# A helical minibinder for H/ACA ribonucleoprotein complex subunit 2

The surface covered by the binder lay on H/ACA ribonucleoprotein complex subunit 2 from Hexamitidae. It ran from a loop near the target's N terminus, past a β-strand, to a helical stretch that mixed acidic and nonpolar side chains. The starting design, a 64-residue minibinder, met it mainly with its first helix.

Target sequence: MPDARAVPLASEAQSKRIYELVDLAKNSRSISRGMNEVTKALNKGKARLVVLSADALPLELVLHLPEVCEDKGIAYIFVPSRQELGRSVGISRQAVAVAIKAPRQGTALDDKLNIFLTELGH

Starting binder sequence: DEARIAQLKLRIFRNSSYIAYLTKQIKSNSKNGKDATELIDLLIDTAGRKKRNIIELKEAIAAQ

This is the structural model for those sequences.
Amino acid sequence: MPDARAVPLASEAQSKRIYELVDLAKNSRSISRGMNEVTKALNKGKARLVVLSADALPLELVLHLPEVCEDKGIAYIFVPSRQELGRSVGISRQAVAVAIKAPRQGTALDDKLNIFLTELGH
Amino acid sequence: DEARIAQLKLRIFRNSSYIAYLTKQIKSNSKNGKDATELIDLLIDTAGRKKRNIIELKEAIAAQ
């Protein structure tokens, strides 16, 4: 049963697209992973999308980030599995927070990210 | 409207959850002789955000 605080929660289709975006961002070094790096990326105005895991233990660990995102008008979304998120950033460990940073204009990442953000209402 | 009221309620719920978490971490650090300054700063910030969200919620409800 999903936690009521983990909203918006990505659908299965959205999660698959998010993992692809994260992998592209990792390969182009447009990624921040972990609470500290994501917070810094948000504070520096470099984050375009923040991805959080809905199964973080404890979930409270990531709950401050939605408030920061709301302040700055940055899109955020929860995915169901911290293990899948970790896999998408290329580590064998879990990941509870990832930020995709602004990619170079006109790249595949930029194009796909803009489409996804538009679908989220950004 | 209704969507904004729901959003504010969700944000307040998250604020309260994070405050409880920070309070627990601060108590743990104090018990173990660890510095809690950054946690206390986050707690004060989150409490301020919660207060503002509550005010905004009351205003949104009154406007209906």
């Amino acid at each position: 049963m999903p936690d009521a605080r983990a909203v918006p929660l990505a659908s299965e289709a959205q999660s698959k697209r998010i993992y692809e975006l994260v992998d592209l961002a990792k390969n182009s070094r447009s990624i921040s992973r972990g609470m500290n790096e994501v917070t810094k990326a948000l504070n520096k105005g470099k984050a375009r999308l923040v991805v959080l895991s809905a199964d973080a233990l404890p979930l409270e660990l990531v709950l401050h980030l939605p408030e920061v995102c709301e302040d700055k008008g940055i899109a955020y979304i929860f995915v169901p599995s911290r293990q899948e998120l970790g896999r998408s950033v290329g580590i064998s460990r879990q990941a509870v927070a990832v930020a995709i940073k602004a990619p170079r204009q006109g790249t595949a990442l930029d194009d796909k990210l803009n489409i996804f953000l538009t679908e989220l209402g950004h | 409207d209704e969507a904004r009221i729901a959003q504010l309620k969700l944000r307040i719920f998250r604020n309260s959850s994070y405050i409880a978490y920070l309070t627990k971490q601060i108590k743990s650090n104090s018990k173990n002789g660890k510095d809690a300054t950054e946690l206390i700063d986050l707690l004060i910030d989150t409490a301020g955000r919660k207060k503002r969200n509550i005010i905004e919620l009351k205003e949104a409800i009154a406007a209906q």

All structures and binding effects described here were predicted in silico, and none was measured. Each trial applied one or more substitutions to the best design so far, called the parent sequence.

## The face of the first helix

Trial 1 introduced L10Y, which ranked lower than the parent sequence. The binder's leucine had rested against R5 and V7 in the target's N-terminal loop, whereas tyrosine kept only the V7 contact. A rigid aromatic ring may have fitted this loop less well than a compact aliphatic side chain. Leucine was retained.

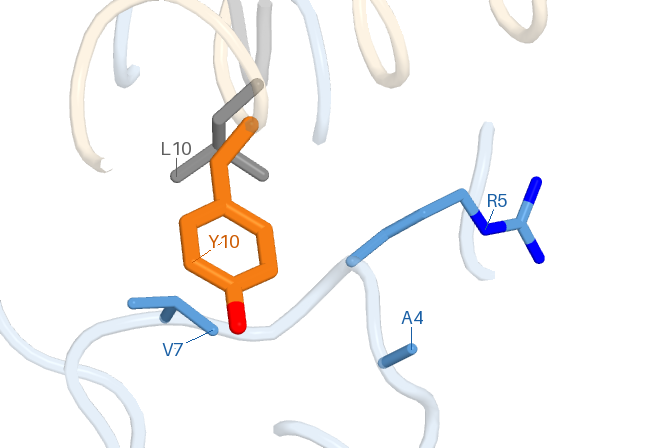
L10Y beside target A4, R5 and V7, with the old side chain in gray, the new one in orange and target residues in blue. Throughout, dashed lines are the polar contacts of just the one model drawn; a bond that most other predictions lack is treated as absent in the text.

In trial 2, R14W underperformed in silico. The binder's R14 had formed hydrogen bonds to the backbone of target R5 and V7 and to Y76, while lying against P66. Tryptophan made no lasting contact, and the binder adopted a different pose. An indole cannot reproduce the spread of hydrogen bond donors on a guanidinium group, which suggested that R14 helped to position the helix. The substitution was discarded.

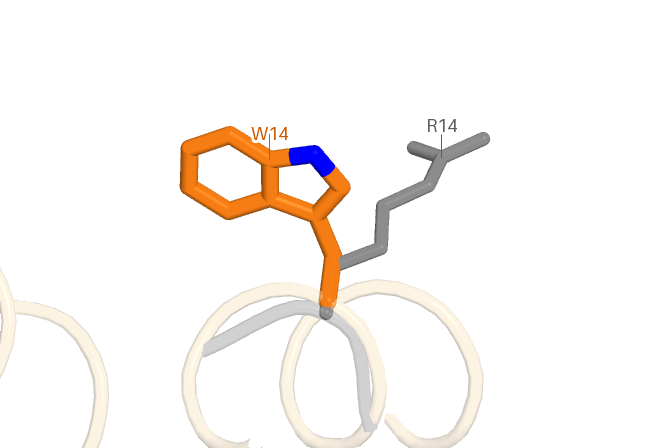
R14W, with the old binder laid onto the new pose and no target residue near enough to draw.

Y18V, in trial 3, was predicted to boost binding greatly. Tyrosine in the binder's first helix had leaned on target H64, and valine reached L63 as well. In addition, L42 of the binder's second helix came into contact with H64. The smaller nonpolar side chain probably suited the target's leucine and let both helices settle against the surface. This design became the parent sequence.

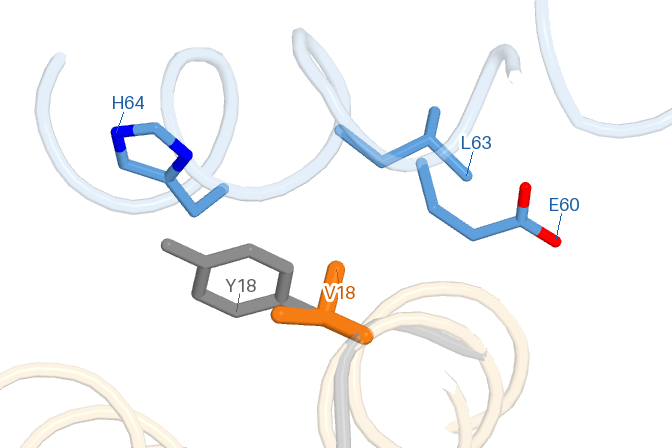
Y18V with target E60, L63 and H64.

Trial 4 tested S28E and left the ranking essentially unchanged. Position 28 lay farther along the binder's first helix, where neither serine nor glutamate engaged the target. The added charge had no partner across the interface, and serine stayed.

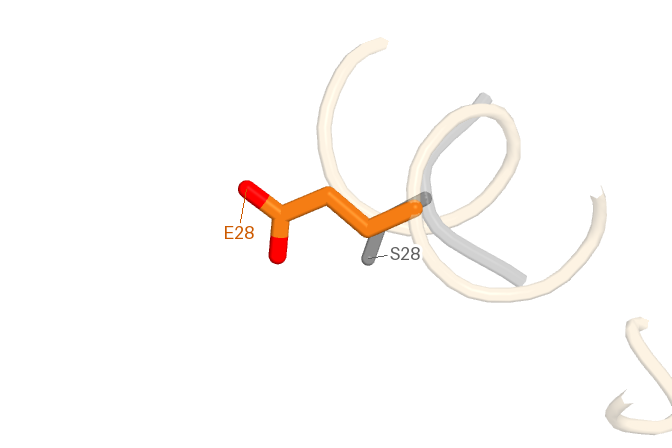
S28E, with no target residue close enough to be drawn.

With F13W, the design in trial 5 outperformed the parent sequence in silico. The binder's phenylalanine had lain against target R5, and tryptophan extended that contact to A4. Aromatic faces pair well with arginine side chains, and the broader indole plausibly covered more of the loop. F13W was carried forward alongside Y18V.

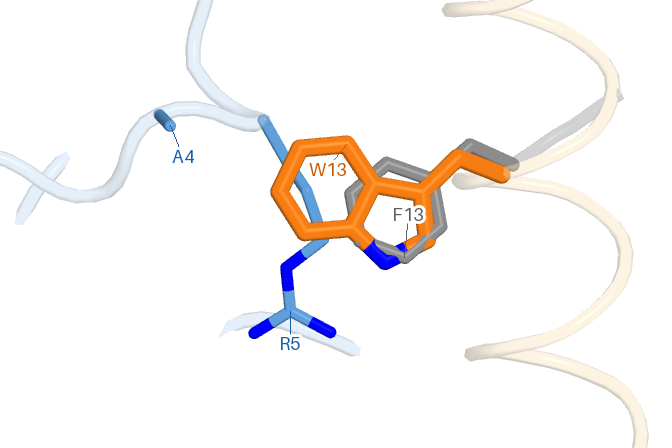
F13W next to target A4 and R5.

Trial 6, V18W, ranked far lower. Valine had sat against target L63, but tryptophan contacted E60 and H64 instead. Binder L42 lost its contact with H64, and L10 and R49 no longer lay against R5 and E67, respectively. New contacts from binder Q7 to E70 and from R11 to E70 and D71 evidently did not compensate. Since both tyrosine and tryptophan fared much worse than valine, a large ring here seemed to obstruct the fit around L63 and H64. Valine remained.

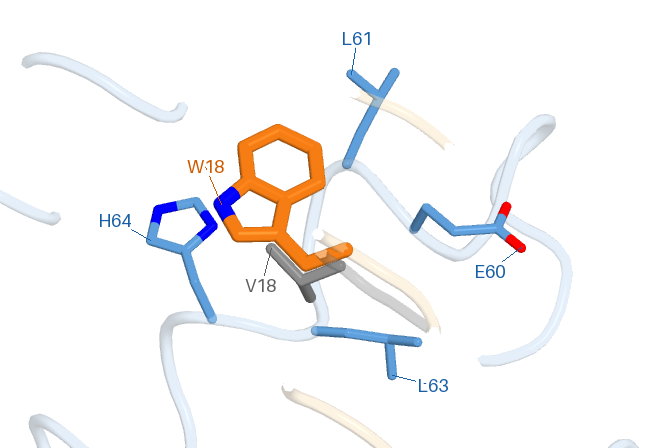
V18W among target E60, L61, L63 and H64.

## Charged contacts and the periphery

Trial 7 combined S17D/Y21F/S28E and ranked about level with the parent sequence. At binder position 17, aspartate exchanged serine's hydrogen bond to target R5 for a salt bridge, but also brought a negative charge close to target E60. F21 lay against P58, E60 and L61 just as tyrosine had, and E28 remained out of contact. Binder L10 lost its contact with R5. Attraction and repulsion may have offset each other, although the combined trial could not separate the effects. None of these substitutions was adopted from this trial.

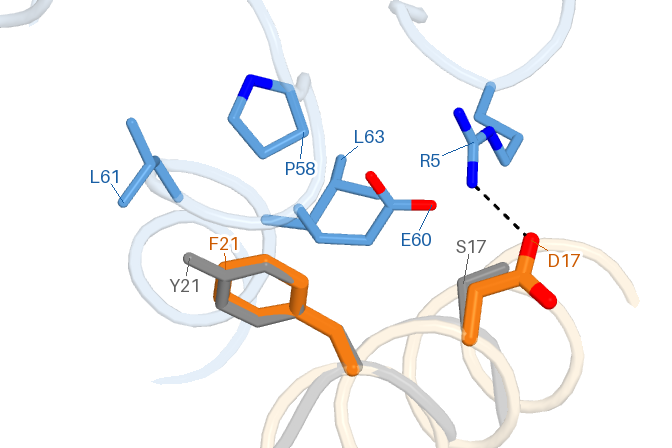
Y21F and S17D with target R5, P58, E60, L61 and L63.

R14E was predicted to diminish binding sharply in trial 8. The binder's arginine had hydrogen bonded to target Y76 and to the backbone of R5 and V7, with its side chain resting on R5, L63 and P66. Glutamate kept none of this, and the pose changed. A carboxylate cannot donate hydrogen bonds to backbone carbonyls, and it was probably also unwelcome near the target's acidic helix. Arginine was kept.

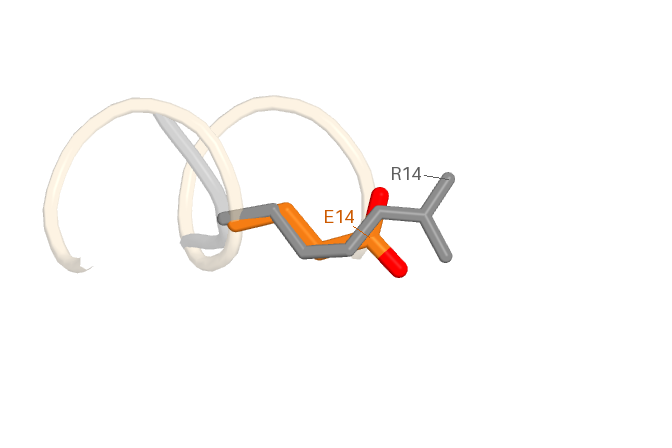
R14E, shown with the old binder superimposed on the new pose and no target residue within drawing range.

In trial 9, E56L made no appreciable difference in silico. This position in the binder's second helix had no sustained target contact with either residue, so the leucine found no target surface to cover. The parent sequence stood.

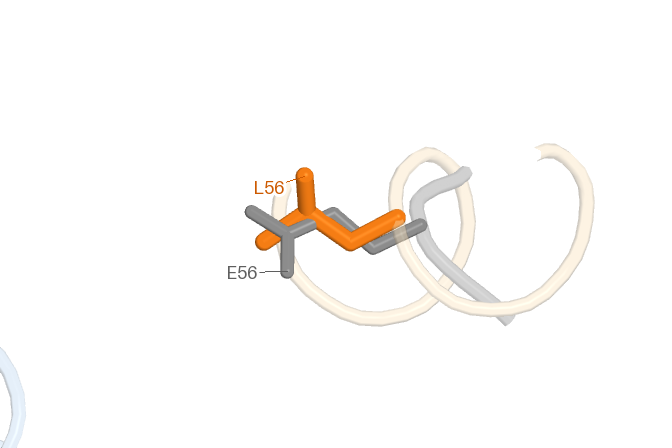
E56L, with no target residue nearby to draw.

The R11A design of trial 10 underperformed in silico by a wide margin. In the binder's first helix, R11 had lain along target E67 and E70 and formed a salt bridge with E67. Alanine offered neither the reach nor the charge. It lost contact with the target, and the binder took up another pose. R11 thus appeared to anchor the binder on the acidic helix, and it was retained.

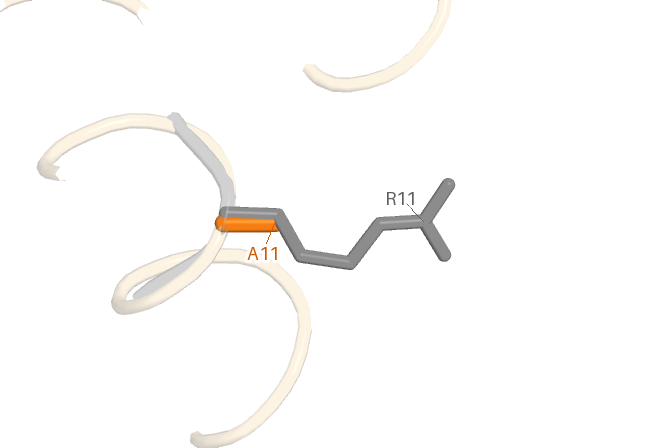
R11A, with the old binder overlaid on the new pose and no target residue close enough to show.

Trial 11 repeated S28E, and the ranking again held steady. As before, neither side chain at this binder position made a stable contact with the target, and the substitution was not taken up.

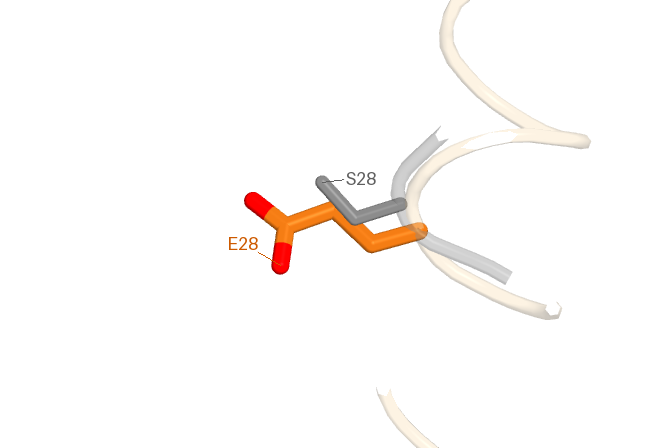
S28E, without any target residue in drawing range.

L10Y/R11S/N15V, in trial 12, ranked much lower than the parent sequence. Binder Y10 kept the contact with target V7 and hydrogen bonded to the A4 backbone, but lost R5. S11 only grazed E67, giving up arginine's salt bridge and its contact with E70. V15 lay against E67, which asparagine had hardly reached, and binder R49 gained a contact with V68. The result agreed with the earlier cost of removing R11, but L10Y had also been unfavorable alone, so no single substitution could be assigned the loss. All three were dropped.

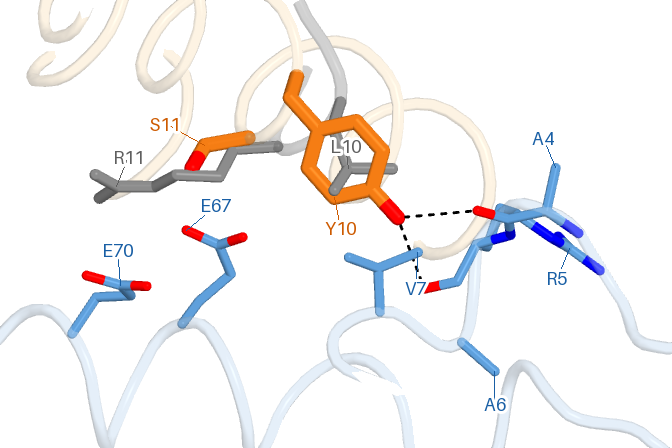
L10Y and R11S with target A4, R5, A6, V7, E67 and E70.

Trial 13 brought together S16T/S17D/L39E, a combination predicted to boost binding. Binder D17 again formed a salt bridge with target R5 while sitting near the like charge of E60. Positions 16 and 39, in the first and second helices, had no persistent target contact before or after. Elsewhere, binder R11 gained salt bridges with E70 and D71, though it no longer lay against E70, and N15 gained a hydrogen bond to E67. L10 lost its contacts with R5 and V7.

The richer polar network may have accounted for the gain, but the credit belonged to the set, especially as S17D had brought no improvement with different partners in trial 7. All three substitutions entered the parent sequence.

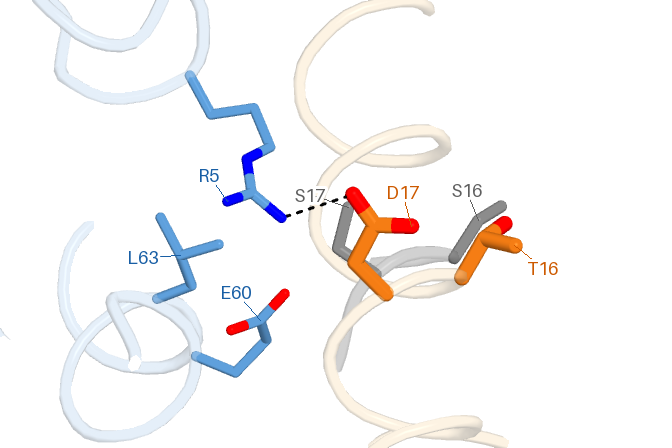
S17D and S16T with target R5, E60 and L63.

## The second helix, the connecting loop and the backbone-binding site

In trial 14, R49I ranked lower. From the binder's second helix, R49 had formed salt bridges with target E67 and D71. Isoleucine still touched E67 but could not pair with either charge. Binder R11 also lost its salt bridge with D71, and N53 its hydrogen bond to E67. Added contacts from binder L10, R11 and R14 to V7, E70 and R5, respectively, did not make up the difference. The acidic patch apparently preferred a positive partner to a nonpolar one, and R49 stayed.

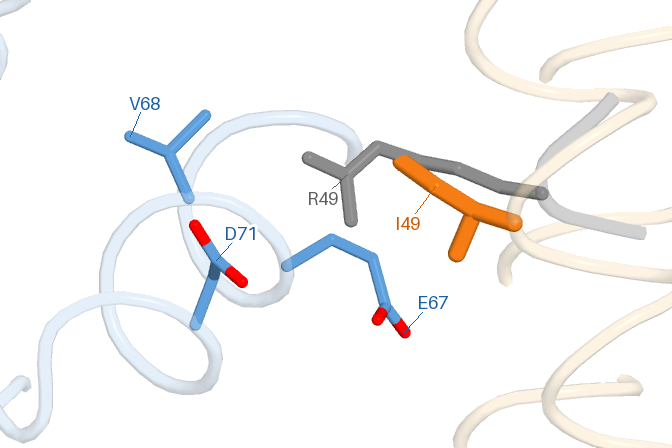
R49I facing target E67, V68 and D71.

A36S had no clear effect on predicted binding in trial 15. The residue belonged to the loop between the binder's helices, and neither alanine nor serine held a contact with the target. Alanine was left in place.

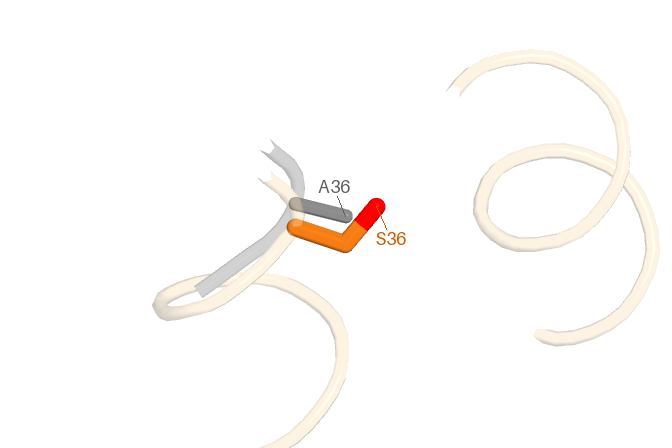
A36S, with no target residue near enough to appear.

Trial 16 tested R14A, which was predicted to diminish binding. The binder lost its hydrogen bonds to the backbone of target R5 and V7 and its contact with P66, and alanine only brushed L63. Binder L10 regained V7, but this was not enough. Large, acidic and small replacements had all fallen short, consistent with a need for arginine's combination of length and hydrogen bond donors. The parent sequence was unchanged.

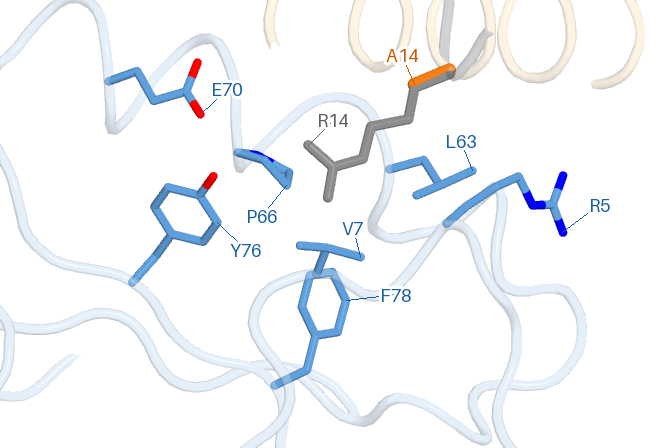
R14A with target R5, V7, L63, P66, E70, Y76 and F78.

## What the target surface favored

The best design was the one from trial 13, carrying F13W/S16T/S17D/Y18V/L39E. It ranked far higher than the starting design, and its interface was predicted with confidence.

Final binder sequence: DEARIAQLKLRIWRNTDVIAYLTKQIKSNSKNGKDATEEIDLLIDTAGRKKRNIIELKEAIAAQ

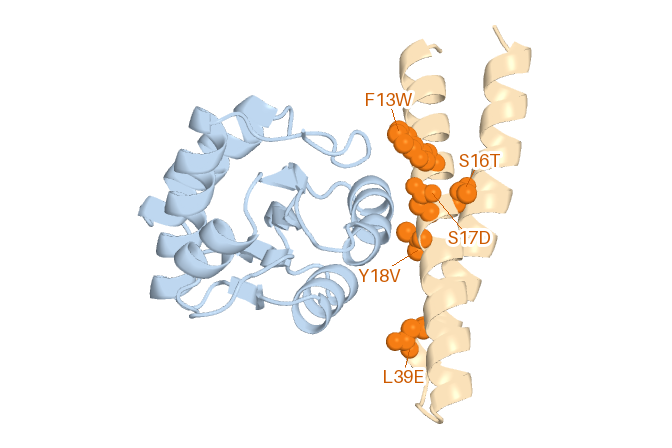
The whole final complex, with the target in pale blue, the binder in pale orange and side chains that differ from the start as orange spheres.

The predictions favored arginine at binder positions 11, 14 and 49. R14 tied the helix to the backbone of target R5 and V7 while resting on L63 and P66. R11 and R49 paired with the acidic patch of E67, E70 and D71, supported by hydrogen bonds from binder Q7, N15 and N53, whose individual contributions were not isolated.

Around these polar contacts, the preferred size depended on the site. The predictions favored a small nonpolar valine at position 18 against target L63, with binder L42 on H64, and a broad tryptophan at position 13 over target A4 and R5. An aromatic residue at position 21 covered P58, E60 and L61. Aspartate at position 17 could pair with target R5, but it lay near E60 and was favored only together with S16T/L39E.

The changes to avoid, according to the predictions, were replacing any of the three arginines, placing a bulky ring at position 18, and putting tyrosine at position 10. Single substitutions away from the target, at positions 28, 36 and 56, offered no evident advantage.